Nanobody substitutions against an Actinokineospora carrier domain-containing protein

The starting design is a 119-residue nanobody with no reliably predicted position on its target, a carrier domain-containing protein from Actinokineospora (possibly just one domain of it). All structures and binding changes here are computed by a model, not measured.

Target sequence: MCISHEIAGMVRQVAQSCGGQVPEIGPNATLEGDLRFDSVDLAALQAALARRFGPGVDLPAHVNSLPLEAIIGLTVADVVDHVRAAVAG

Starting nanobody: EVQLVESGGGLVKPGGSLRLSCAASGFPYFFSTDAWFRQAPGKEREFVSKITFLFFTKYADSVKGRFTISRDNAKNSLYLQMNSLRAEDTAVYYCARVFLPGGELVEIWGQGTLVTVSS

Modelled complex:
Amino acid sequence: MCISHEIAGMVRQVAQSCGGQVPEIGPNATLEGDLRFDSVDLAALQAALARRFGPGVDLPAHVNSLPLEAIIGLTVADVVDHVRAAVAG
Amino acid sequence: EVQLVESGGGLVKPGGSLRLSCAASGFPYFFSTDAWFRQAPGKEREFVSKITFLFFTKYADSVKGRFTISRDNAKNSLYLQMNSLRAEDTAVYYCARVFLPGGELVEIWGQGTLVTVSS
């Protein structure tokens, strides 16, 4: 299973806890706009990412380094790219 | 350090209106949620309304249609417009912010502002 499929699964698990419906999660789905993530959801996703890929993955720190427009539009694909970069380092 | 300060409480007759404000000392964090809660004498604190970083809102059933939450990011202020006030709306109103500045959730509360709805 590739990293993108694993991360999409984690995002699905977090999204399911919010609404009970299982939305279609494509790479272009935005975390806050499409999936309605808040800080609790982001914390849950970070915990899942760190458990699977190690403490070098720090999604909140990455998000805090981005300009506002990039954060508003943060997608599942962007999360995958960040994890790939963190693991490669 | 982020601080939240409520204002705008007071005495108002049933059917009247008030606008509460919550001034924040720092900008909203990404993915943060700002909220209003209230606590009537002898009761537990209860949820009133929330607004997310992208302005998605939610309301307690008891206030839907009467209260409107809003946020002005330029002024770093949260508001609660309260219309058609009833005696049961009498409470101390608190603003709160939940955010994730690092690896742990942070929850910050204001001091509260008293709203009294009475003839």

Numbering runs sequentially along each chain, without an antibody scheme.

1. The first mutant is Phe31→Trp/Phe53→Asn/Leu100→Phe/Leu105→Val, spanning all three CDRs at positions with no assignable contacts. It may well bind less tightly than the start, which stays as the working design. The mutant has no dependable placement either, so contacts cannot explain the predicted loss.

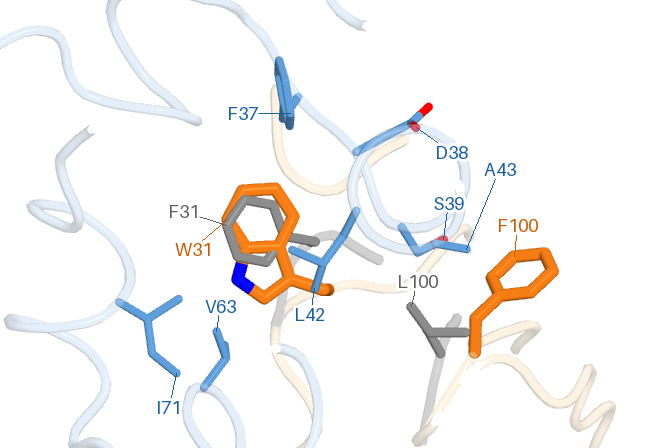
Phe31→Trp and Leu100→Phe near target Phe37, Leu42 and Val63, with old side chains gray, new ones orange and target residues blue. Here and below, any dashes link polar atoms that lie close in one sampled model; the text goes by what most predictions agree on, which may be fewer bonds.

2. Thr33→Val/Leu54→Arg/Leu105→Tyr changes one residue in each CDR, again with no earlier contacts to go on. The combination is predicted to boost binding and becomes the working design. The nanobody now settles against a largely helical site: its Val33 meets target Asp38, its Tyr105 meets Ala43, and its Arg54 lies against Ile72 and forms a salt bridge with Glu32. That charge pair could help fix the orientation, though no substitution can be credited separately.

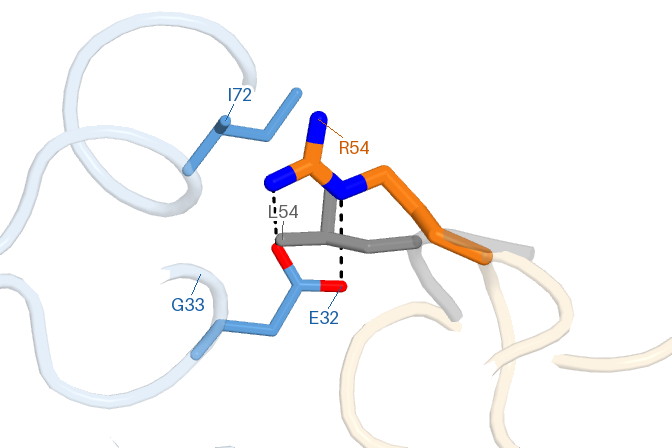
Leu54→Arg beside target Glu32, Gly33 and Ile72.

3. Val33→Lys/Arg54→Asn/Leu100→His replaces the side chains touching, respectively, target Asp38, Glu32 and Ile72, and Ser39 and Leu42. Introduced together, these severely impair modelled binding. No clear placement survives, plausibly because the salt bridge is removed while two hydrophobic contact residues turn polar.

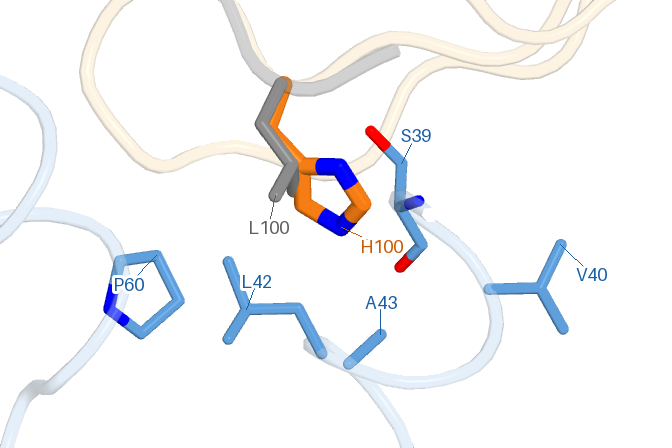
Leu100→His laid onto the working design's pose, near target Ser39, Leu42 and Ala43.

4. Leu100→Phe enlarges the CDR3 residue resting on target Ser39 and Leu42. The predicted association seems to hold, and the working design keeps leucine. The ring retains both contacts and also reaches target Ala43 and Pro60, so there appears to be room for an aromatic, although the wider contact brings no evident gain.

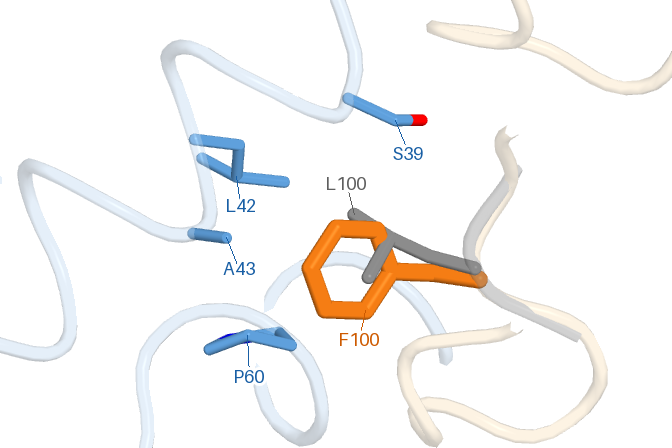
Leu100→Phe with target Ser39, Leu42, Ala43 and Pro60.

5. In Val33→Pro/Val98→Tyr/Gly103→Ser/Tyr105→Leu, the outgoing valines touch target Asp38 and Val40, the glycine grazes Pro60, Ala61 and Asn64, and the tyrosine meets Ala43. Following these substitutions, the nanobody is expected to bind more weakly. Its position becomes uncertain; proline could distort CDR1, but the CDR3 changes may matter as much.

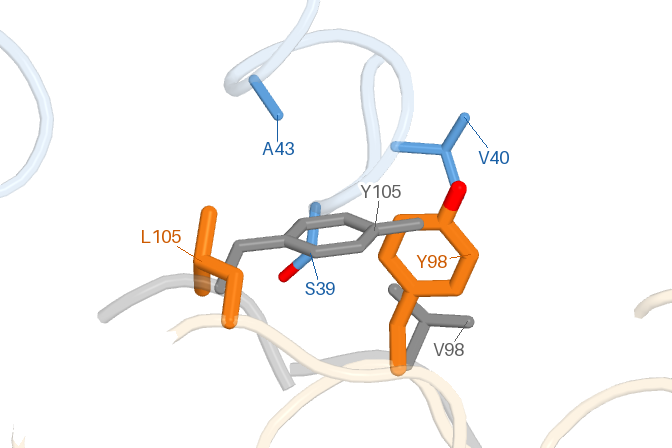
Tyr105→Leu and Val98→Tyr laid onto the working design's pose, near target Ser39, Val40 and Ala43.

6. Val33→Gly/Phe56→Tyr/Leu100→Phe/Tyr105→Leu alters the CDR2 ring lying on target Gly33 and Arg36, along with the residues touching target Asp38, Ser39, Leu42 and Ala43. Binding drops, per the model, and no trustworthy contacts remain. Since Leu100→Phe alone is neutral, suspicion falls on the others, perhaps the side-chain bulk lost at binder positions 33 and 105.

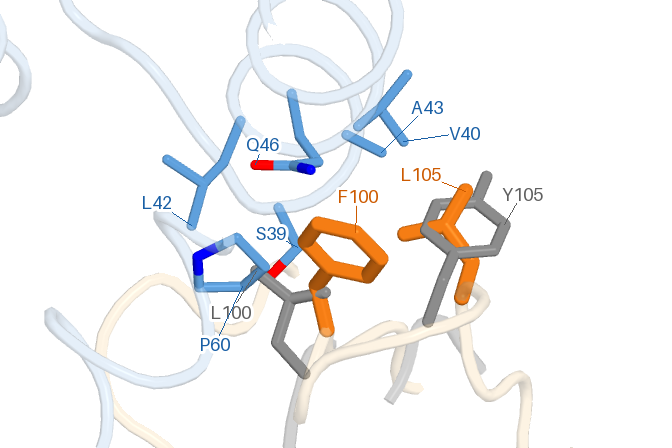
Leu100→Phe and Tyr105→Leu near target Ser39, Val40, Leu42 and Ala43.

7. Tyr29→Asn/Phe31→Tyr/Val33→Asn/Gly103→Arg falls mostly in CDR1. Binder Phe31 nestles among target Glu32, Phe37, Asp38, Leu42, Val63 and Ile71, with backbone hydrogen bonding to Ser39. Binder Tyr29 hydrogen-bonds to target Asn64, while the valine touches Asp38 and the glycine skims the Pro60 region. Taken as a whole, this mutant may well bind far less tightly, and the model cannot place it reliably. Putting a hydroxyl into a largely hydrophobic pocket is one plausible cost, though it is not tested alone.

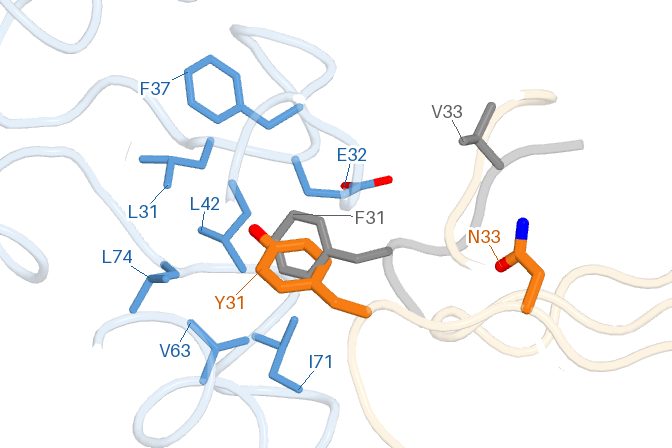
Phe31→Tyr and Val33→Asn near target Leu31, Phe37, Leu42, Val63 and Ile71.

8. Phe56→Glu puts a carboxylate in place of the ring on target Gly33 and Arg36. In this nanobody, the substitution sharply reduces predicted binding and leaves no settled arrangement. Glutamate might in principle pair with target Arg36, but losing the aromatic surface and adding negative charge near target Glu32 probably outweigh that.

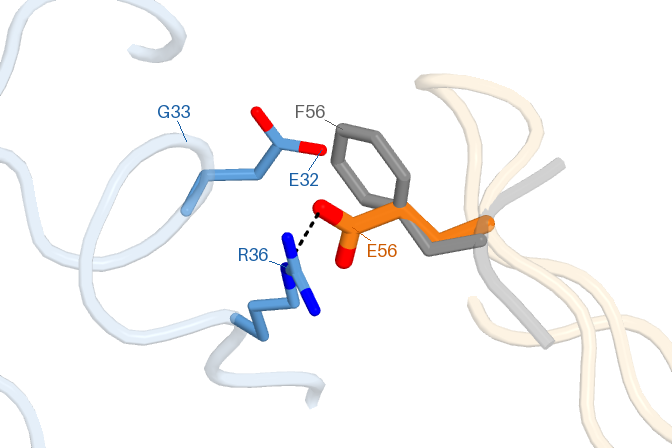
Phe56→Glu beside target Glu32, Gly33 and Arg36.

9. Phe56→Tyr/Val98→Phe/Leu100→Phe/Gly103→Ser enlarges the residues on target Gly33 and Arg36, on Val40, and on Ser39 and Leu42, plus the glycine near Ala61. When introduced, the set improves computed binding, and it is carried forward. Binder Tyr56 keeps the contact with target Arg36, Phe98 stays on Val40, Phe100 adds Ala43 and Pro60, and Ser103 rests on Ala61. Elsewhere, binder Phe31 gains target Leu31, Tyr105 gains Ser39, and Gly102 makes a backbone hydrogen bond to Asn64. A snugger overall fit is the likely reason, with no single substitution shown to be responsible.

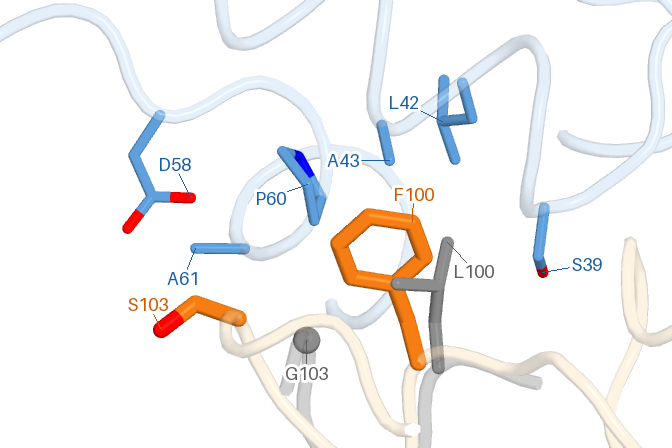
Leu100→Phe and Gly103→Ser near target Leu42, Ala43, Asp58, Pro60 and Ala61.

10. Phe30→Ile changes a CDR1 ring that spans target Glu32, Leu68, Ile71 and Ile72. With isoleucine, the modelled association seems to deteriorate, so phenylalanine stays. The contact with target Ile72 disappears while the rest persist, suggesting that the shorter, branched side chain cannot cover this hydrophobic patch.

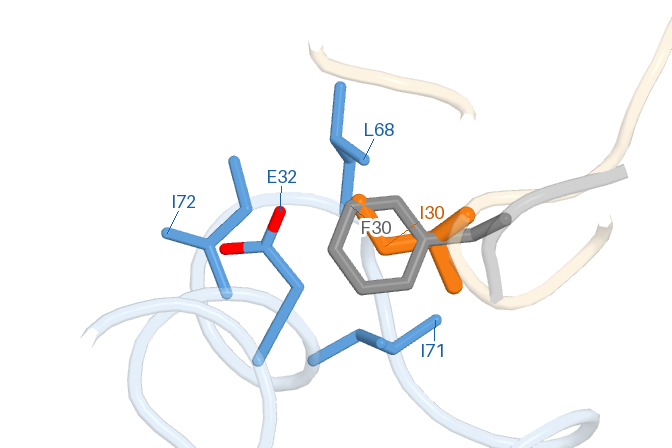
Phe30→Ile with target Glu32, Leu68, Ile71 and Ile72.

11. Pro101→Glu replaces a CDR3 proline that only brushes target Asn64. Following this substitution, the nanobody is predicted to bind more strongly, and the mutant becomes the working design. The glutamate has no consistent target partner, and binder Gly102 loses its hydrogen bond to target Asn64, so the contacts do not explain the gain. Relief of proline's backbone constraint is one possibility.

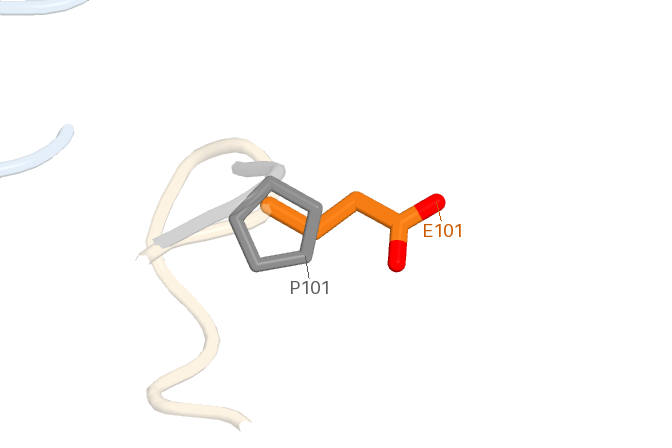
Pro101→Glu, with no target residue close enough to draw.

12. Lys50→Phe swaps out the CDR2 lysine that forms a salt bridge with target Asp38. Binding falls steeply, per the model, and the placement becomes unreliable. A phenyl ring cannot compensate the aspartate's charge, which suggests that this pairing is an anchor, though the ring's bulk may also interfere.

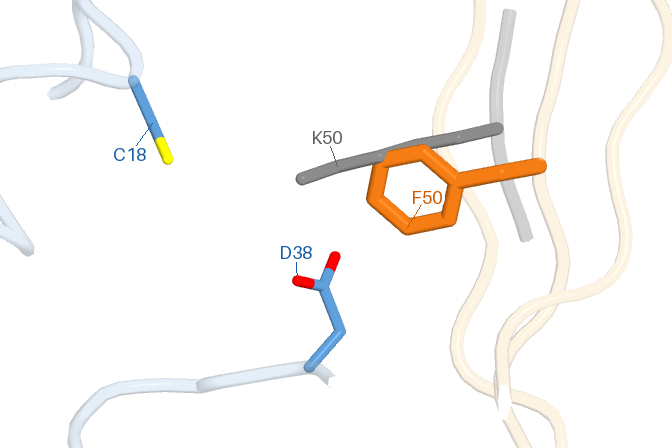
Lys50→Phe near target Cys18 and Asp38.

13. Tyr56→Gln/Phe99→His/Phe100→Asp replaces one ring on target Arg36, one lightly touching Ser39, and one covering Ser39, Leu42, Ala43 and Pro60. This mutant may well bind much less tightly than the working design, and it has no clear predicted position. Aspartate looks poorly suited to that mostly nonpolar surface, but the other substitutions may share the blame.

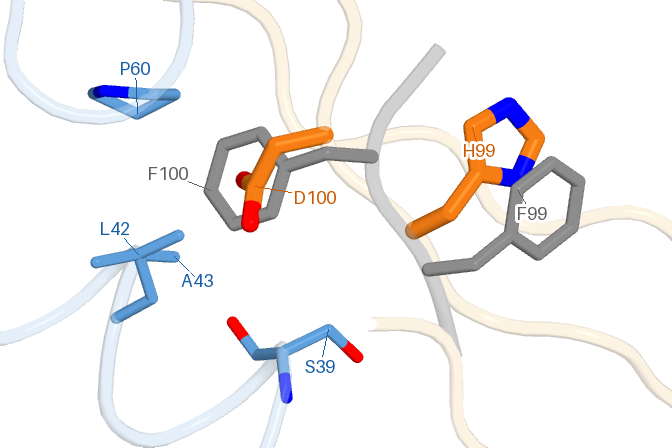
Phe100→Asp and Phe99→His near target Ser39, Leu42, Ala43 and Pro60.

14. Gly102→Ile adds a side chain where CDR3 skims target Pro60, Ala61 and Asn64. It does not appreciably alter predicted binding, and glycine is kept. Isoleucine makes the same glancing contacts, so this position probably lies at the rim, where extra bulk buries little.

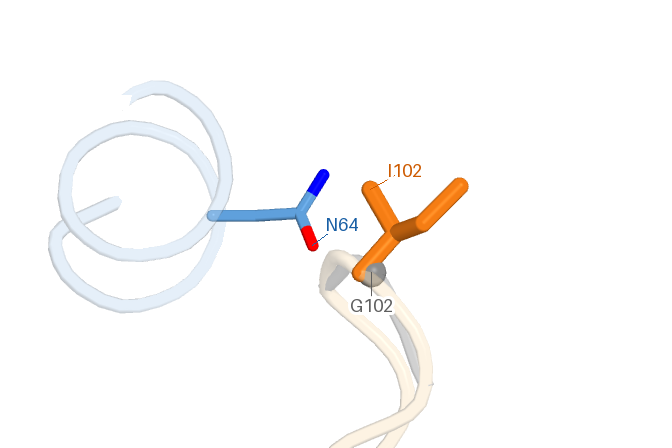
Gly102→Ile beside target Asn64.

15. Phe98→Leu/Phe100→Leu/Glu101→Arg removes the rings on target Val40 and the patch around Leu42, and reverses a charge that has no regular partner. Together they greatly impair computed binding, leaving the contacts unresolved. Leucine and phenylalanine at binder position 100 are comparable in mutant 4, so position 98 or the charge reversal may matter more, although the background has since changed.

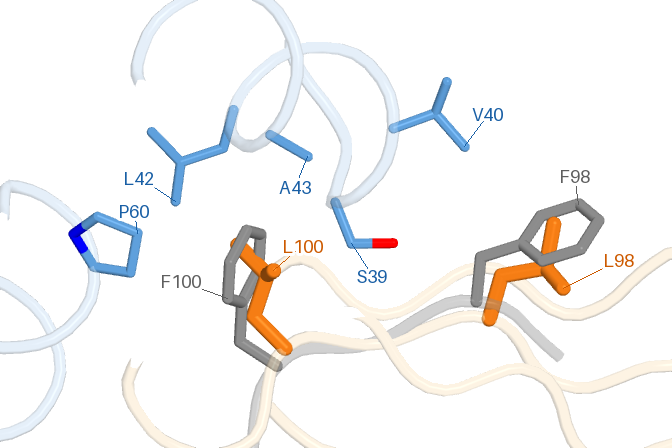
Phe100→Leu and Phe98→Leu near target Val40, Leu42, Ala43 and Pro60.

16. Pro28→Thr/Tyr105→Leu/Val106→Ile changes the tyrosine lying across target Ser39, Val40 and Ala43, plus two residues without lasting target contacts. The predicted association seems to weaken, and the working design stands. Binder Leu105 misses target Val40, binder Phe31 loses target Leu31, and the new threonine and isoleucine remain uninvolved. Reduced coverage at position 105 is a reasonable explanation, though it is not isolated.

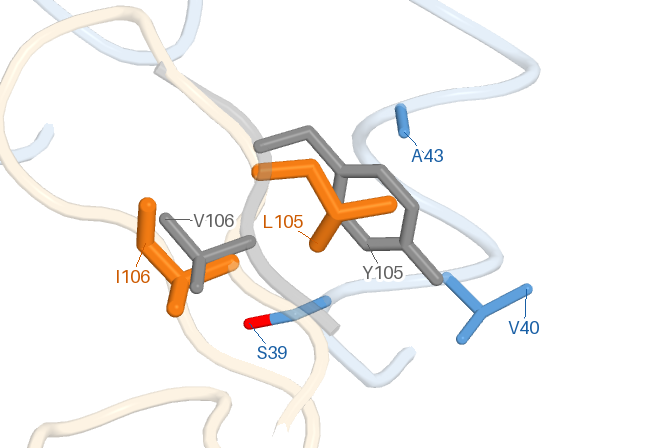
Tyr105→Leu and Val106→Ile with target Ser39, Val40 and Ala43.

The best design overall is mutant 11, which carries Thr33→Val/Leu54→Arg/Phe56→Tyr/Val98→Phe/Leu100→Phe/Pro101→Glu/Gly103→Ser/Leu105→Tyr. It is predicted to bind far better than the start, with moderate confidence in the modelled interface.

Final nanobody: EVQLVESGGGLVKPGGSLRLSCAASGFPYFFSVDAWFRQAPGKEREFVSKITFRFYTKYADSVKGRFTISRDNAKNSLYLQMNSLRAEDTAVYYCARFFFEGSEYVEIWGQGTLVTVSS

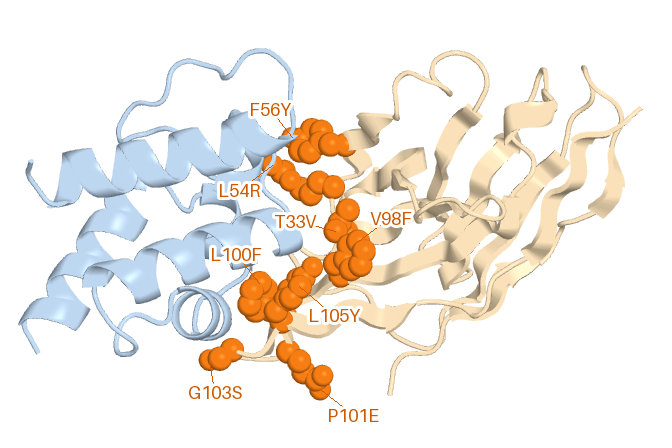
The whole final complex, with the target pale blue, the binder pale orange and side chains that differ from the start as orange spheres.

Against this target, the predictions favor aromatic side chains on the helical surface. Binder Phe31 fills the pocket lined by target Leu31, Phe37, Leu42, Val63 and Ile71, while binder Phe30 covers Leu68, Ile71 and Ile72. In CDR3, Phe98, Phe100 and Tyr105 cover the target helix from Ser39 to Ala43, although leucine also serves at position 100 in an earlier background.

Around that core, they favor positive charges at binder positions 50 and 54, facing target Asp38 and Glu32, with valine at 33 against Asp38 and an aromatic at 56 against Arg36. The final model also has hydrogen bonds from binder Lys58 to the target Cys18 backbone and from binder Ser103 to target Asp58. Glutamate is preferred over proline at binder position 101, for reasons that remain unclear.

The clearest things to avoid are trading the binder's Lys50 for a bulky hydrophobe, putting an acid at 56 and shortening Phe30, each predicted to hurt on its own. More polar residues at 31, 33 and 100, and leucine at 105, also look unfavorable, but that evidence comes only from combined substitutions.